The target is the sporulation-specific cell division protein SsgB: MNTTVSCELHLRLVVSSESSLPVPAGLRYDTADPYAVHATFHTGAEETVEWVFARDLLAEGLHRPTGTGDVRVWPSRSHGQGVVCIALSSPEGEALLEAPARALESFLKRTDAAVPPGTEHRHFDLDQELSHILAES

The starting antibody Fv, with VH and VL each numbered sequentially: VH: QVQLVQSGAEVKKPGASVKVSCKASGYTFKYSQINWVRQATGQGLEWMGWILPSEGDTGYAQKFQGRVTMTRNTSISTAYMELSSLRSEDTAVYYCARLTISLFGKHRLYWGQGTTVTVSS VL: QSVLTQPPSVSAAPGQKVTISCSGSSSNIGRFSVSWYQQLPGTAPKLLIYDDNKRPSGIPDRFSGSKSGTSATLGITGLQTGDEADYYCGTLDLTGIFYLVFGGGTKLTVL

Modelled complex:
Amino acid sequence: MNTTVSCELHLRLVVSSESSLPVPAGLRYDTADPYAVHATFHTGAEETVEWVFARDLLAEGLHRPTGTGDVRVWPSRSHGQGVVCIALSSPEGEALLEAPARALESFLKRTDAAVPPGTEHRHFDLDQELSHILAES
Amino acid sequence: QVQLVQSGAEVKKPGASVKVSCKASGYTFKYSQINWVRQATGQGLEWMGWILPSEGDTGYAQKFQGRVTMTRNTSISTAYMELSSLRSEDTAVYYCARLTISLFGKHRLYWGQGTTVTVSS
Amino acid sequence: QSVLTQPPSVSAAPGQKVTISCSGSSSNIGRFSVSWYQQLPGTAPKLLIYDDNKRPSGIPDRFSGSKSGTSATLGITGLQTGDEADYYCGTLDLTGIFYLVFGGGTKLTVL
């Protein structure tokens, strides 16, 4: 039985040491894709932009700096509040986002309740994986 | 197709208030900023402020702080700009504009047709 | 509030080329894309150029944009009498509070 865990949160796009923009974002975790968190950044454009993060990456980034190439995540503070910084790299450039640490932690706890860490393989869709392999051959 | 349709022209006396509406269609209303910009006859474009409809966050130009209120009703995809304590200098065309911003600094504006507000005694 | 600087007017004959400059700073043009708007008399501004140099569908290629450092330029070739309008540059500025900034406008006269 596939379940979706989601939340809406208010990120800040950091543009200088003194300035940031509000960016509404949606986080989505599907138990059928148990290693991944999908983030949709609502900048108002007609085309939505999705980034996919390893759940482990976000969880580690709550507590200490971590990163895998195009994505780096680390805890910080902004205006006296605990935040998680997310640095993104793409051919278009680099972006720095701040997420409220408590909101991200709360979301991840809900995903842990749906698929406990270390049990992800029990939710993996083997038929879907085989279909992808066969279609590519 | 993105459309912003504004309320009709208004004539007001000094000291009154005006509330201009901006009904949006063709996109997801709650996720794009609506900016308000005015233009007096023969003058340039003057930014007044923005509202992000999702939670109603606003930012106002200092010149209008204390006189402007921007609100929205997401159920009908409509933004509002109310300007109080009107003076003859507030006579202008008032535009709403949808702003889109990418994570990497690109932006685009989509304008409403404008609402003429005339303040005369 | 920051101000983008444009010449107040430019003029040229039909068929000729004109350029309109827009000067800003590192907090605006230097960080964010530049848009150009055409405003015909009695109408709302119309998007002419976005992302520094891109044209929306329906805008002919005789309109062009460019950006270098903290300055942007609108180019118009093959001038027509219908191009007579006010032209504005616009971008974002995040000095303090996030907000839109515009140039003062350039009146194009086609003689």

Every structure and binding effect here is a computed prediction, not a measurement.

## VH L103Y

Does the VH L103Y variant retain less affinity than the reference, our best design so far and for now the starting Fv? Yes, it is predicted to retain far less. The leucine rests against target F41 and T43, while with tyrosine the binder has no reliable placement. A larger ring with a polar tip probably fits this hydrophobic spot poorly.

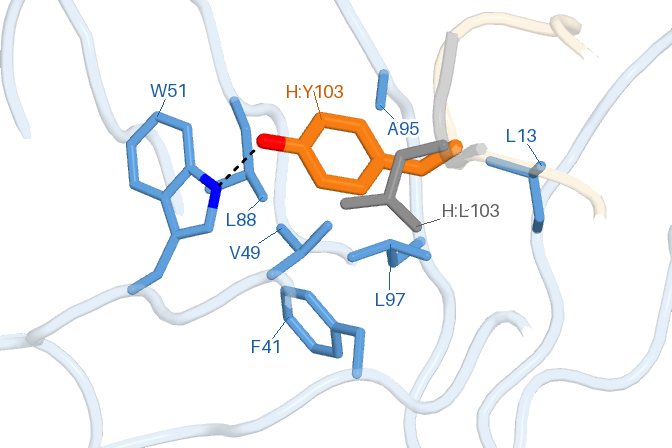
VH L103Y, with the old side chain in gray, the new one in orange, and target residues including L13, F41 and L97 in blue. The close-ups each come from a single predicted structure, whose polar contacts are dashed; the text follows the consensus of the predictions, so the two can differ.

## VH Y31E + VL G96N

Does VH Y31E + VL G96N make the binder stick better? No, predicted binding gets much worse. In the reference, VH Y31 lies against target P24 and H42, and the backbone of VL G96 hydrogen-bonds to target S19. The variant's binding geometry is uncertain. Losing an aromatic surface or a flexible glycine could each hurt, and the pair cannot tell us which does.

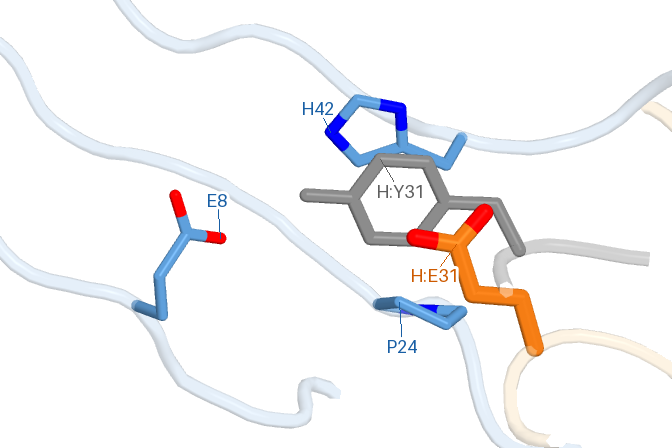
VH Y31E beside target E8, P24 and H42.

## VH R98T

Is VH R98T positive, negative or null for affinity? Negative, most likely, according to the prediction. The arginine hydrogen-bonds to the backbone of target G44 and forms a salt bridge with target E46. Short, uncharged threonine presumably cannot replace those links, though the modelled complex is too uncertain to show it.

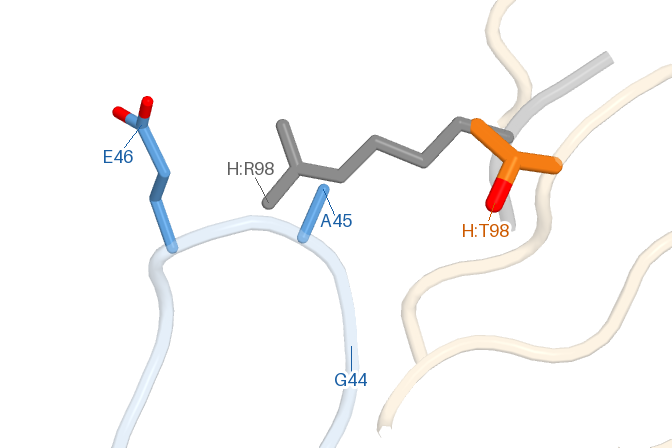
VH R98T with target G44, A45 and E46.

## VH T100H + VL L94Y

Can the VH T100H + VL L94Y variant out-bind the reference? No, it is predicted to fall short. VH T100 sits against target G44 and A45, while VL L94 contacts target V15 and L21 and makes a backbone hydrogen bond to target S19. Both mutations add a ring, so crowding is plausible, but there is no dependable structure and neither can be singled out.

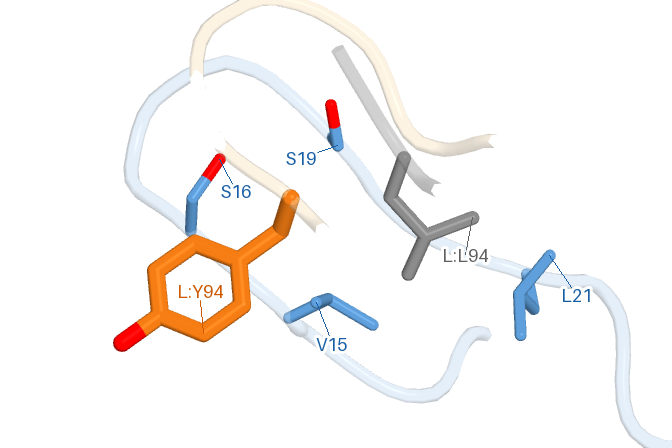
VL L94Y near target V15, S16, S19 and L21.

## VH S102R

Does VH S102R leave the binder with less affinity? Yes, the computed loss is large. The serine only grazes target L13 and T43, so its contacts do not explain the drop, and the variant finds no convincing fit. There may simply be too little room for a long side chain.

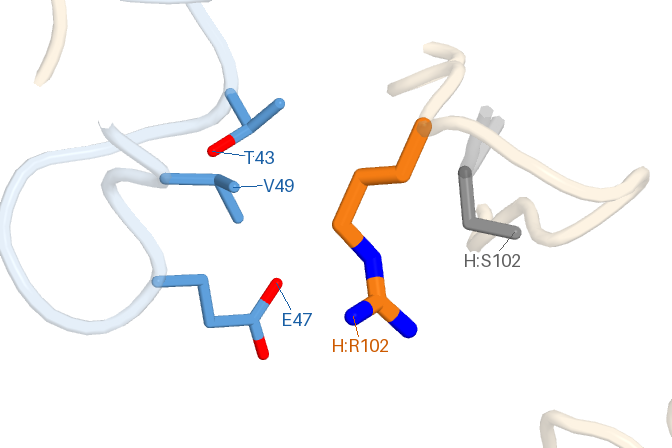
VH S102R with target T43, E47 and V49.

## VH F104I

Does VH F104I tighten the grip on the target? No, predicted binding stays roughly where it was. Phenylalanine lies along target E92, G93, E94 and A95, whereas isoleucine reaches only the first two. Elsewhere, VH S54 gains a hydrogen bond to target H10 and VH I101 loses one to target T43. A smaller hydrophobic residue seems adequate, but the reference keeps its phenylalanine.

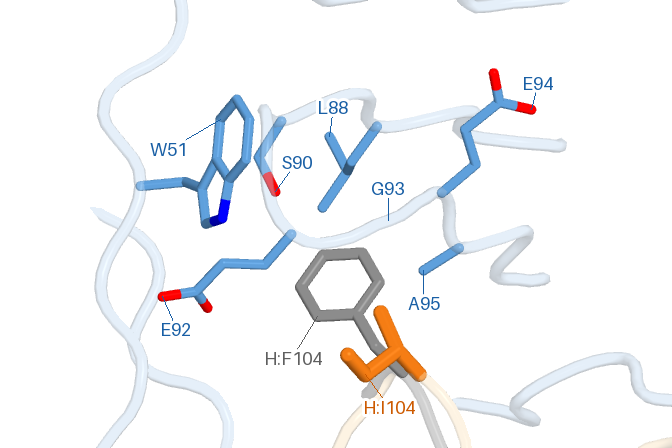
VH F104I with target residues including E92, G93, E94 and A95.

## VH T100F

How should we rate VH T100F for affinity: positive, negative or null? The prediction points to negative. Threonine nestles against the target loop at G44 and A45, and with phenylalanine the binder cannot be placed with confidence. Together with the earlier histidine variant, this suggests that the loop passes too close to welcome a ring.

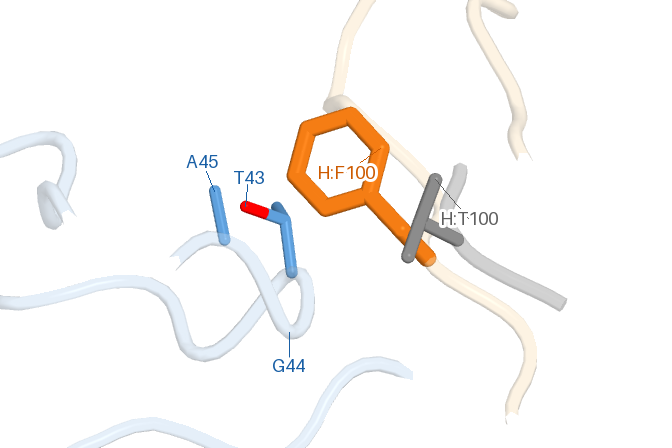
VH T100F beside target T43, G44 and A45.

## VL F98V

Can VL F98V bind more tightly than the reference? Yes, it can, by a wide predicted margin. Both side chains touch target L21, so the contacts alone do not explain the gain. Perhaps compact valine keeps the hydrophobic contact while letting the surrounding loops settle more easily. This variant becomes the reference.

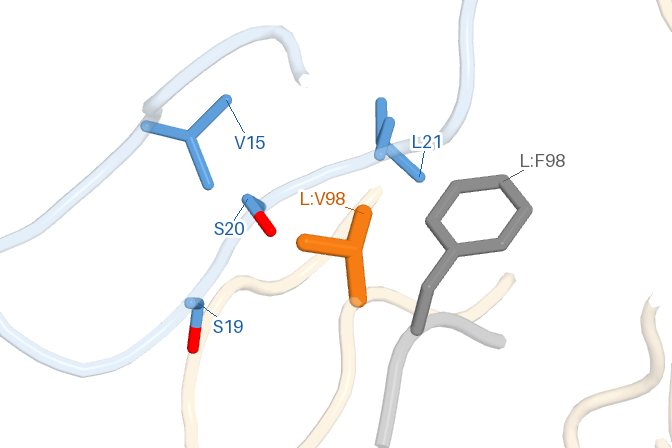
VL F98V with target V15, S19, S20 and L21.

## VH I101P

Does the VH I101P variant hold less affinity than the new reference? Yes, far less is predicted. Isoleucine leans on target L21, and its backbone hydrogen-bonds to the backbone of target T43. Proline has no amide hydrogen and restricts the shape of a loop, so it may break that pairing. The variant yields no trustworthy arrangement in which to check.

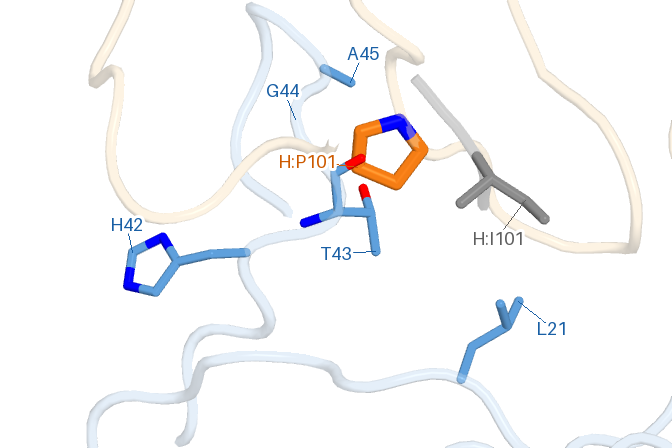
VH I101P, laid onto the earlier design's pose, near target L21, H42, T43 and G44.

## VH D57E

Does VH D57E help the binder stick? Yes, it improves predicted binding. In the current reference, the aspartate just brushes target P22. Glutamate carries the same charge one carbon farther out, forms a salt bridge with target R12 and settles against P22. The extra reach is the likely benefit, and the mutation is carried forward.

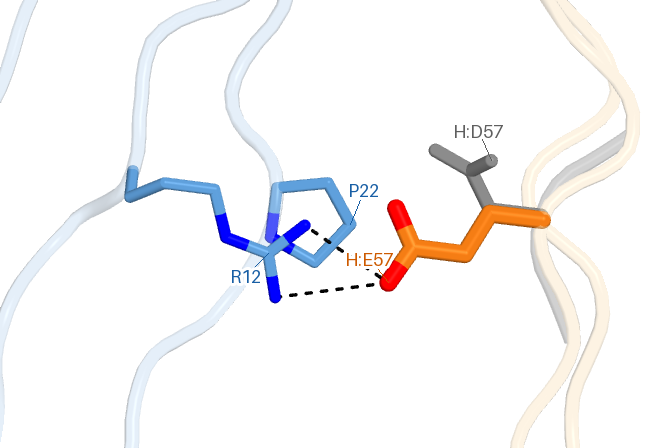
VH D57E with target R12 and P22.

## VH E55S + VL R31Y

Is the effect of VH E55S + VL R31Y on affinity positive, negative or null? Most likely positive, as computed. At VH 55, serine stays in contact with target H10 but gives up glutamate's hydrogen bond to it. At VL 31, tyrosine takes over arginine's contact with target V15, a nonpolar partner that may suit a ring better.

Elsewhere, VH L103 picks up target L97, while VH S32 loses its hydrogen bond to target G44, VH R98 its salt bridge to target E46, and VH T100 its contact with target A45. This mixed exchange does not clearly explain the gain, and neither mutation can take the credit alone. Both join the reference.

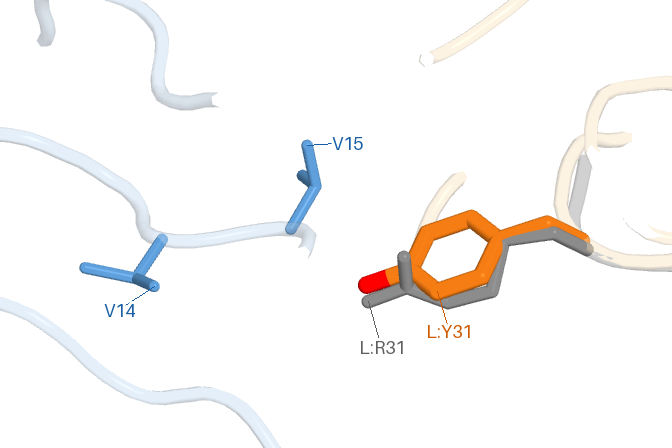
VL R31Y beside target V14 and V15.

## VH S102Y + VH L103V

Can VH S102Y + VH L103V out-bind the updated reference? No, it falls far short in the prediction. Tyrosine makes fuller contact with target T43 than serine does, but valine keeps only F41 of the leucine's target partners F41, T43 and L97. The interface also shifts: VH T100 leaves target G44, VH T28 and Y31 engage it, and VH Y31 hydrogen-bonds to target E8. Added bulk at VH 102, shorter reach at VH 103, or both could be responsible.

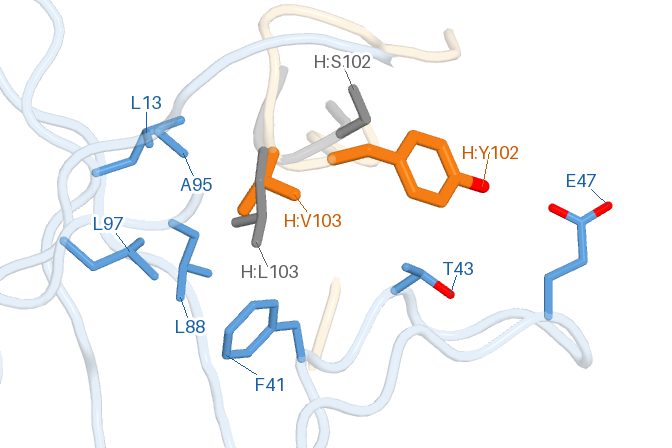
VH S102Y + VH L103V among target residues including L13, F41, T43 and L97.

## VL F32P

Does the VL F32P variant retain less affinity? Yes, it is expected to retain less. Phenylalanine only skims target V15, and proline makes no lasting contact. Neighboring VL Y31 also loses V15 and VH L103 loses target L97, although VH S32 and T100 regain target G44 and A45, respectively. The phenylalanine may help position its neighbors, or proline may distort the loop.

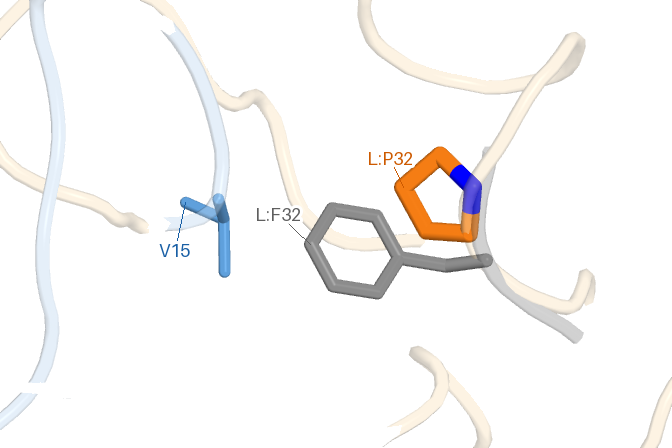
VL F32P with target V15.

## VH I101F

Does VH I101F make the binder hold on better? No, modelled binding is about the same. Phenylalanine preserves the contact with target L21 and the backbone pairing with target T43. It adds contacts with target L13, V23 and T43, plus another hydrogen bond to T43, while VH L103 trades target T43 for L13. Set beside the proline result, this suggests that the backbone matters more here than extra side-chain surface. Isoleucine stays.

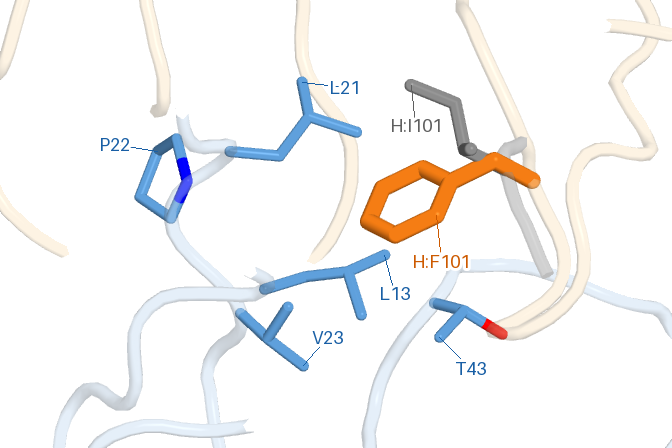
VH I101F with target L13, L21, P22, V23 and T43.

## VL L94P + VL T95I

Would you rate VL L94P + VL T95I positive, negative or null for affinity? Null is the likeliest reading of the prediction. Proline keeps both the leucine's contact with target V15 and its backbone hydrogen bond to target S19, which may be why it is tolerated. Isoleucine loses the threonine's faint touch on S19. VL G96 also gives up its bond to S19, while VL F32 and V98 close in on V15. The reference is unchanged.

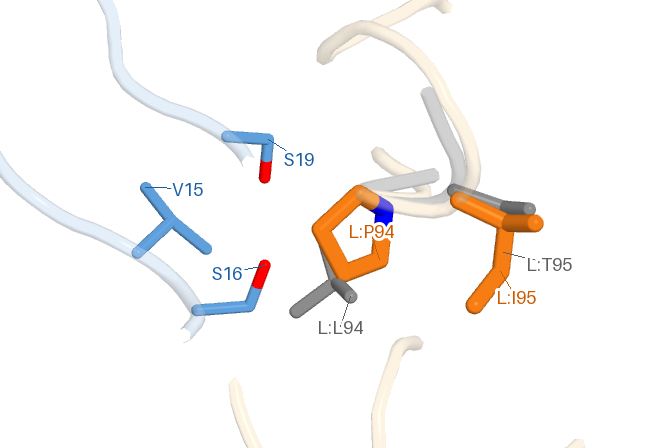
VL L94P + VL T95I beside target V15, S16 and S19.

## VH L103Q

Can VH L103Q beat the reference at binding? No, it is predicted to fall far behind. Leucine contacts target F41, T43 and L97, whereas glutamine manages only a glancing touch on target E92. Next door, VH F104 loses target E94 and A95, and a regained hydrogen bond from VH S32 to target G44 does not compensate. Glutamine is close to leucine in size, so its polarity is the probable problem.

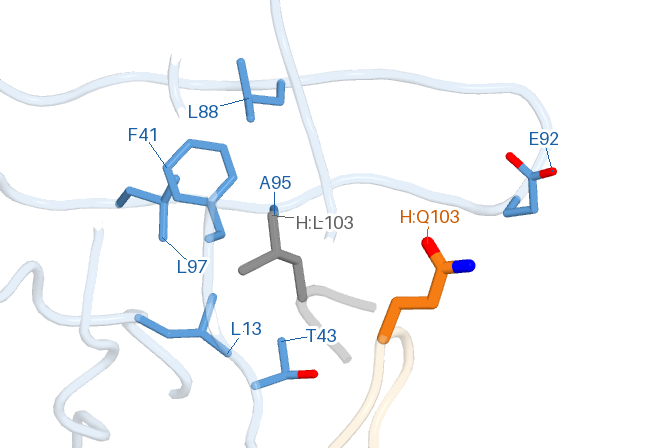
VH L103Q with target residues including F41, T43, E92 and L97.

## VH L103R + VH F104G

Does the VH L103R + VH F104G variant keep less affinity than the reference? Yes, much less by the computed estimate. The leucine and phenylalanine together cover target F41, T43, L97, S90 and E92 through A95, and neither replacement keeps a stable contact. VL L94 also loses target V15. Gains elsewhere, including a salt bridge from VH K30 to target E8, apparently cannot replace the hydrophobic pair, though each mutation's share is unknown.

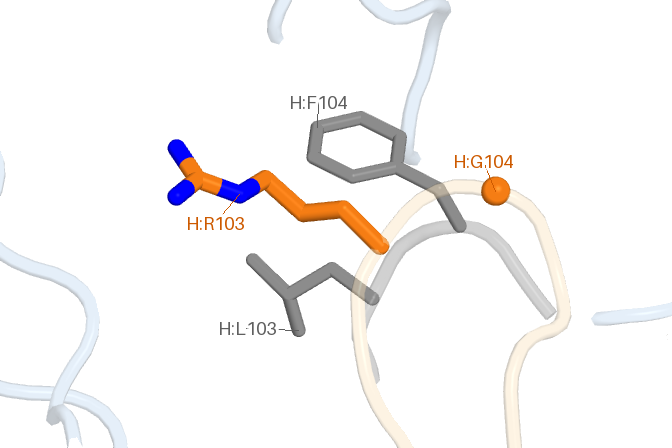
VH L103R + VH F104G, with the old binder laid onto the new pose and no target residue close enough to draw.

## What SsgB wants from a binder

The best design of the series carries VH E55S + VH D57E + VL R31Y + VL F98V and is predicted to bind far better than the start: VH: QVQLVQSGAEVKKPGASVKVSCKASGYTFKYSQINWVRQATGQGLEWMGWILPSSGETGYAQKFQGRVTMTRNTSISTAYMELSSLRSEDTAVYYCARLTISLFGKHRLYWGQGTTVTVSS VL: QSVLTQPPSVSAAPGQKVTISCSGSSSNIGYFSVSWYQQLPGTAPKLLIYDDNKRPSGIPDRFSGSKSGTSATLGITGLQTGDEADYYCGTLDLTGIVYLVFGGGTKLTVL

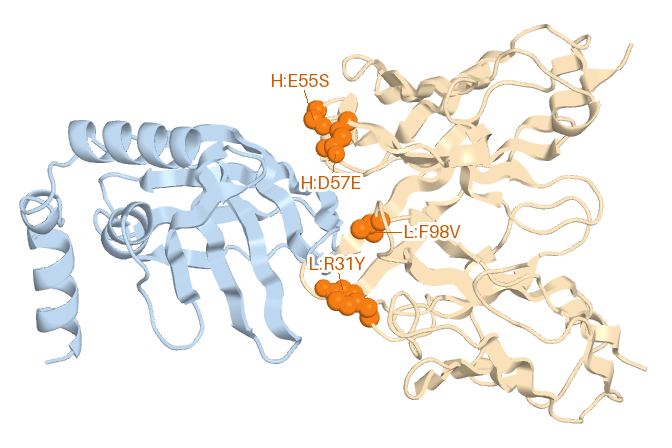
The final complex, with the target in pale blue, the binder in pale orange and the side chains that differ from the start as orange spheres.

The predictions favor an interface built around the third binding loop of VH. Leucine at VH 103, against target F41, T43 and L97, is preferred to every replacement tried. VH 101 and 104 each accept isoleucine or phenylalanine, with VH 101 keeping its backbone paired to target T43. Arginine at VH 98 and compact threonine at VH 100 hold target G44, and small serine is favored at VH 102.

Around that core, the modelled complex favors glutamate at VH 57, long enough to reach target R12, and keeps VH Y31 against target P24 and H42. On the VL side, it favors compact valine at 98 against target L21, with VL Y31 and L94 on target V15. The benefit of VL Y31 is seen only together with VH S55.

The predictions argue against tyrosine or polar residues at VH 103, bulk at VH 100 and 102, a short side chain at VH 98, and proline at VH 101 or VL 32. They also show that extra contacts need not improve binding, and that a residue making little contact is not necessarily free to change.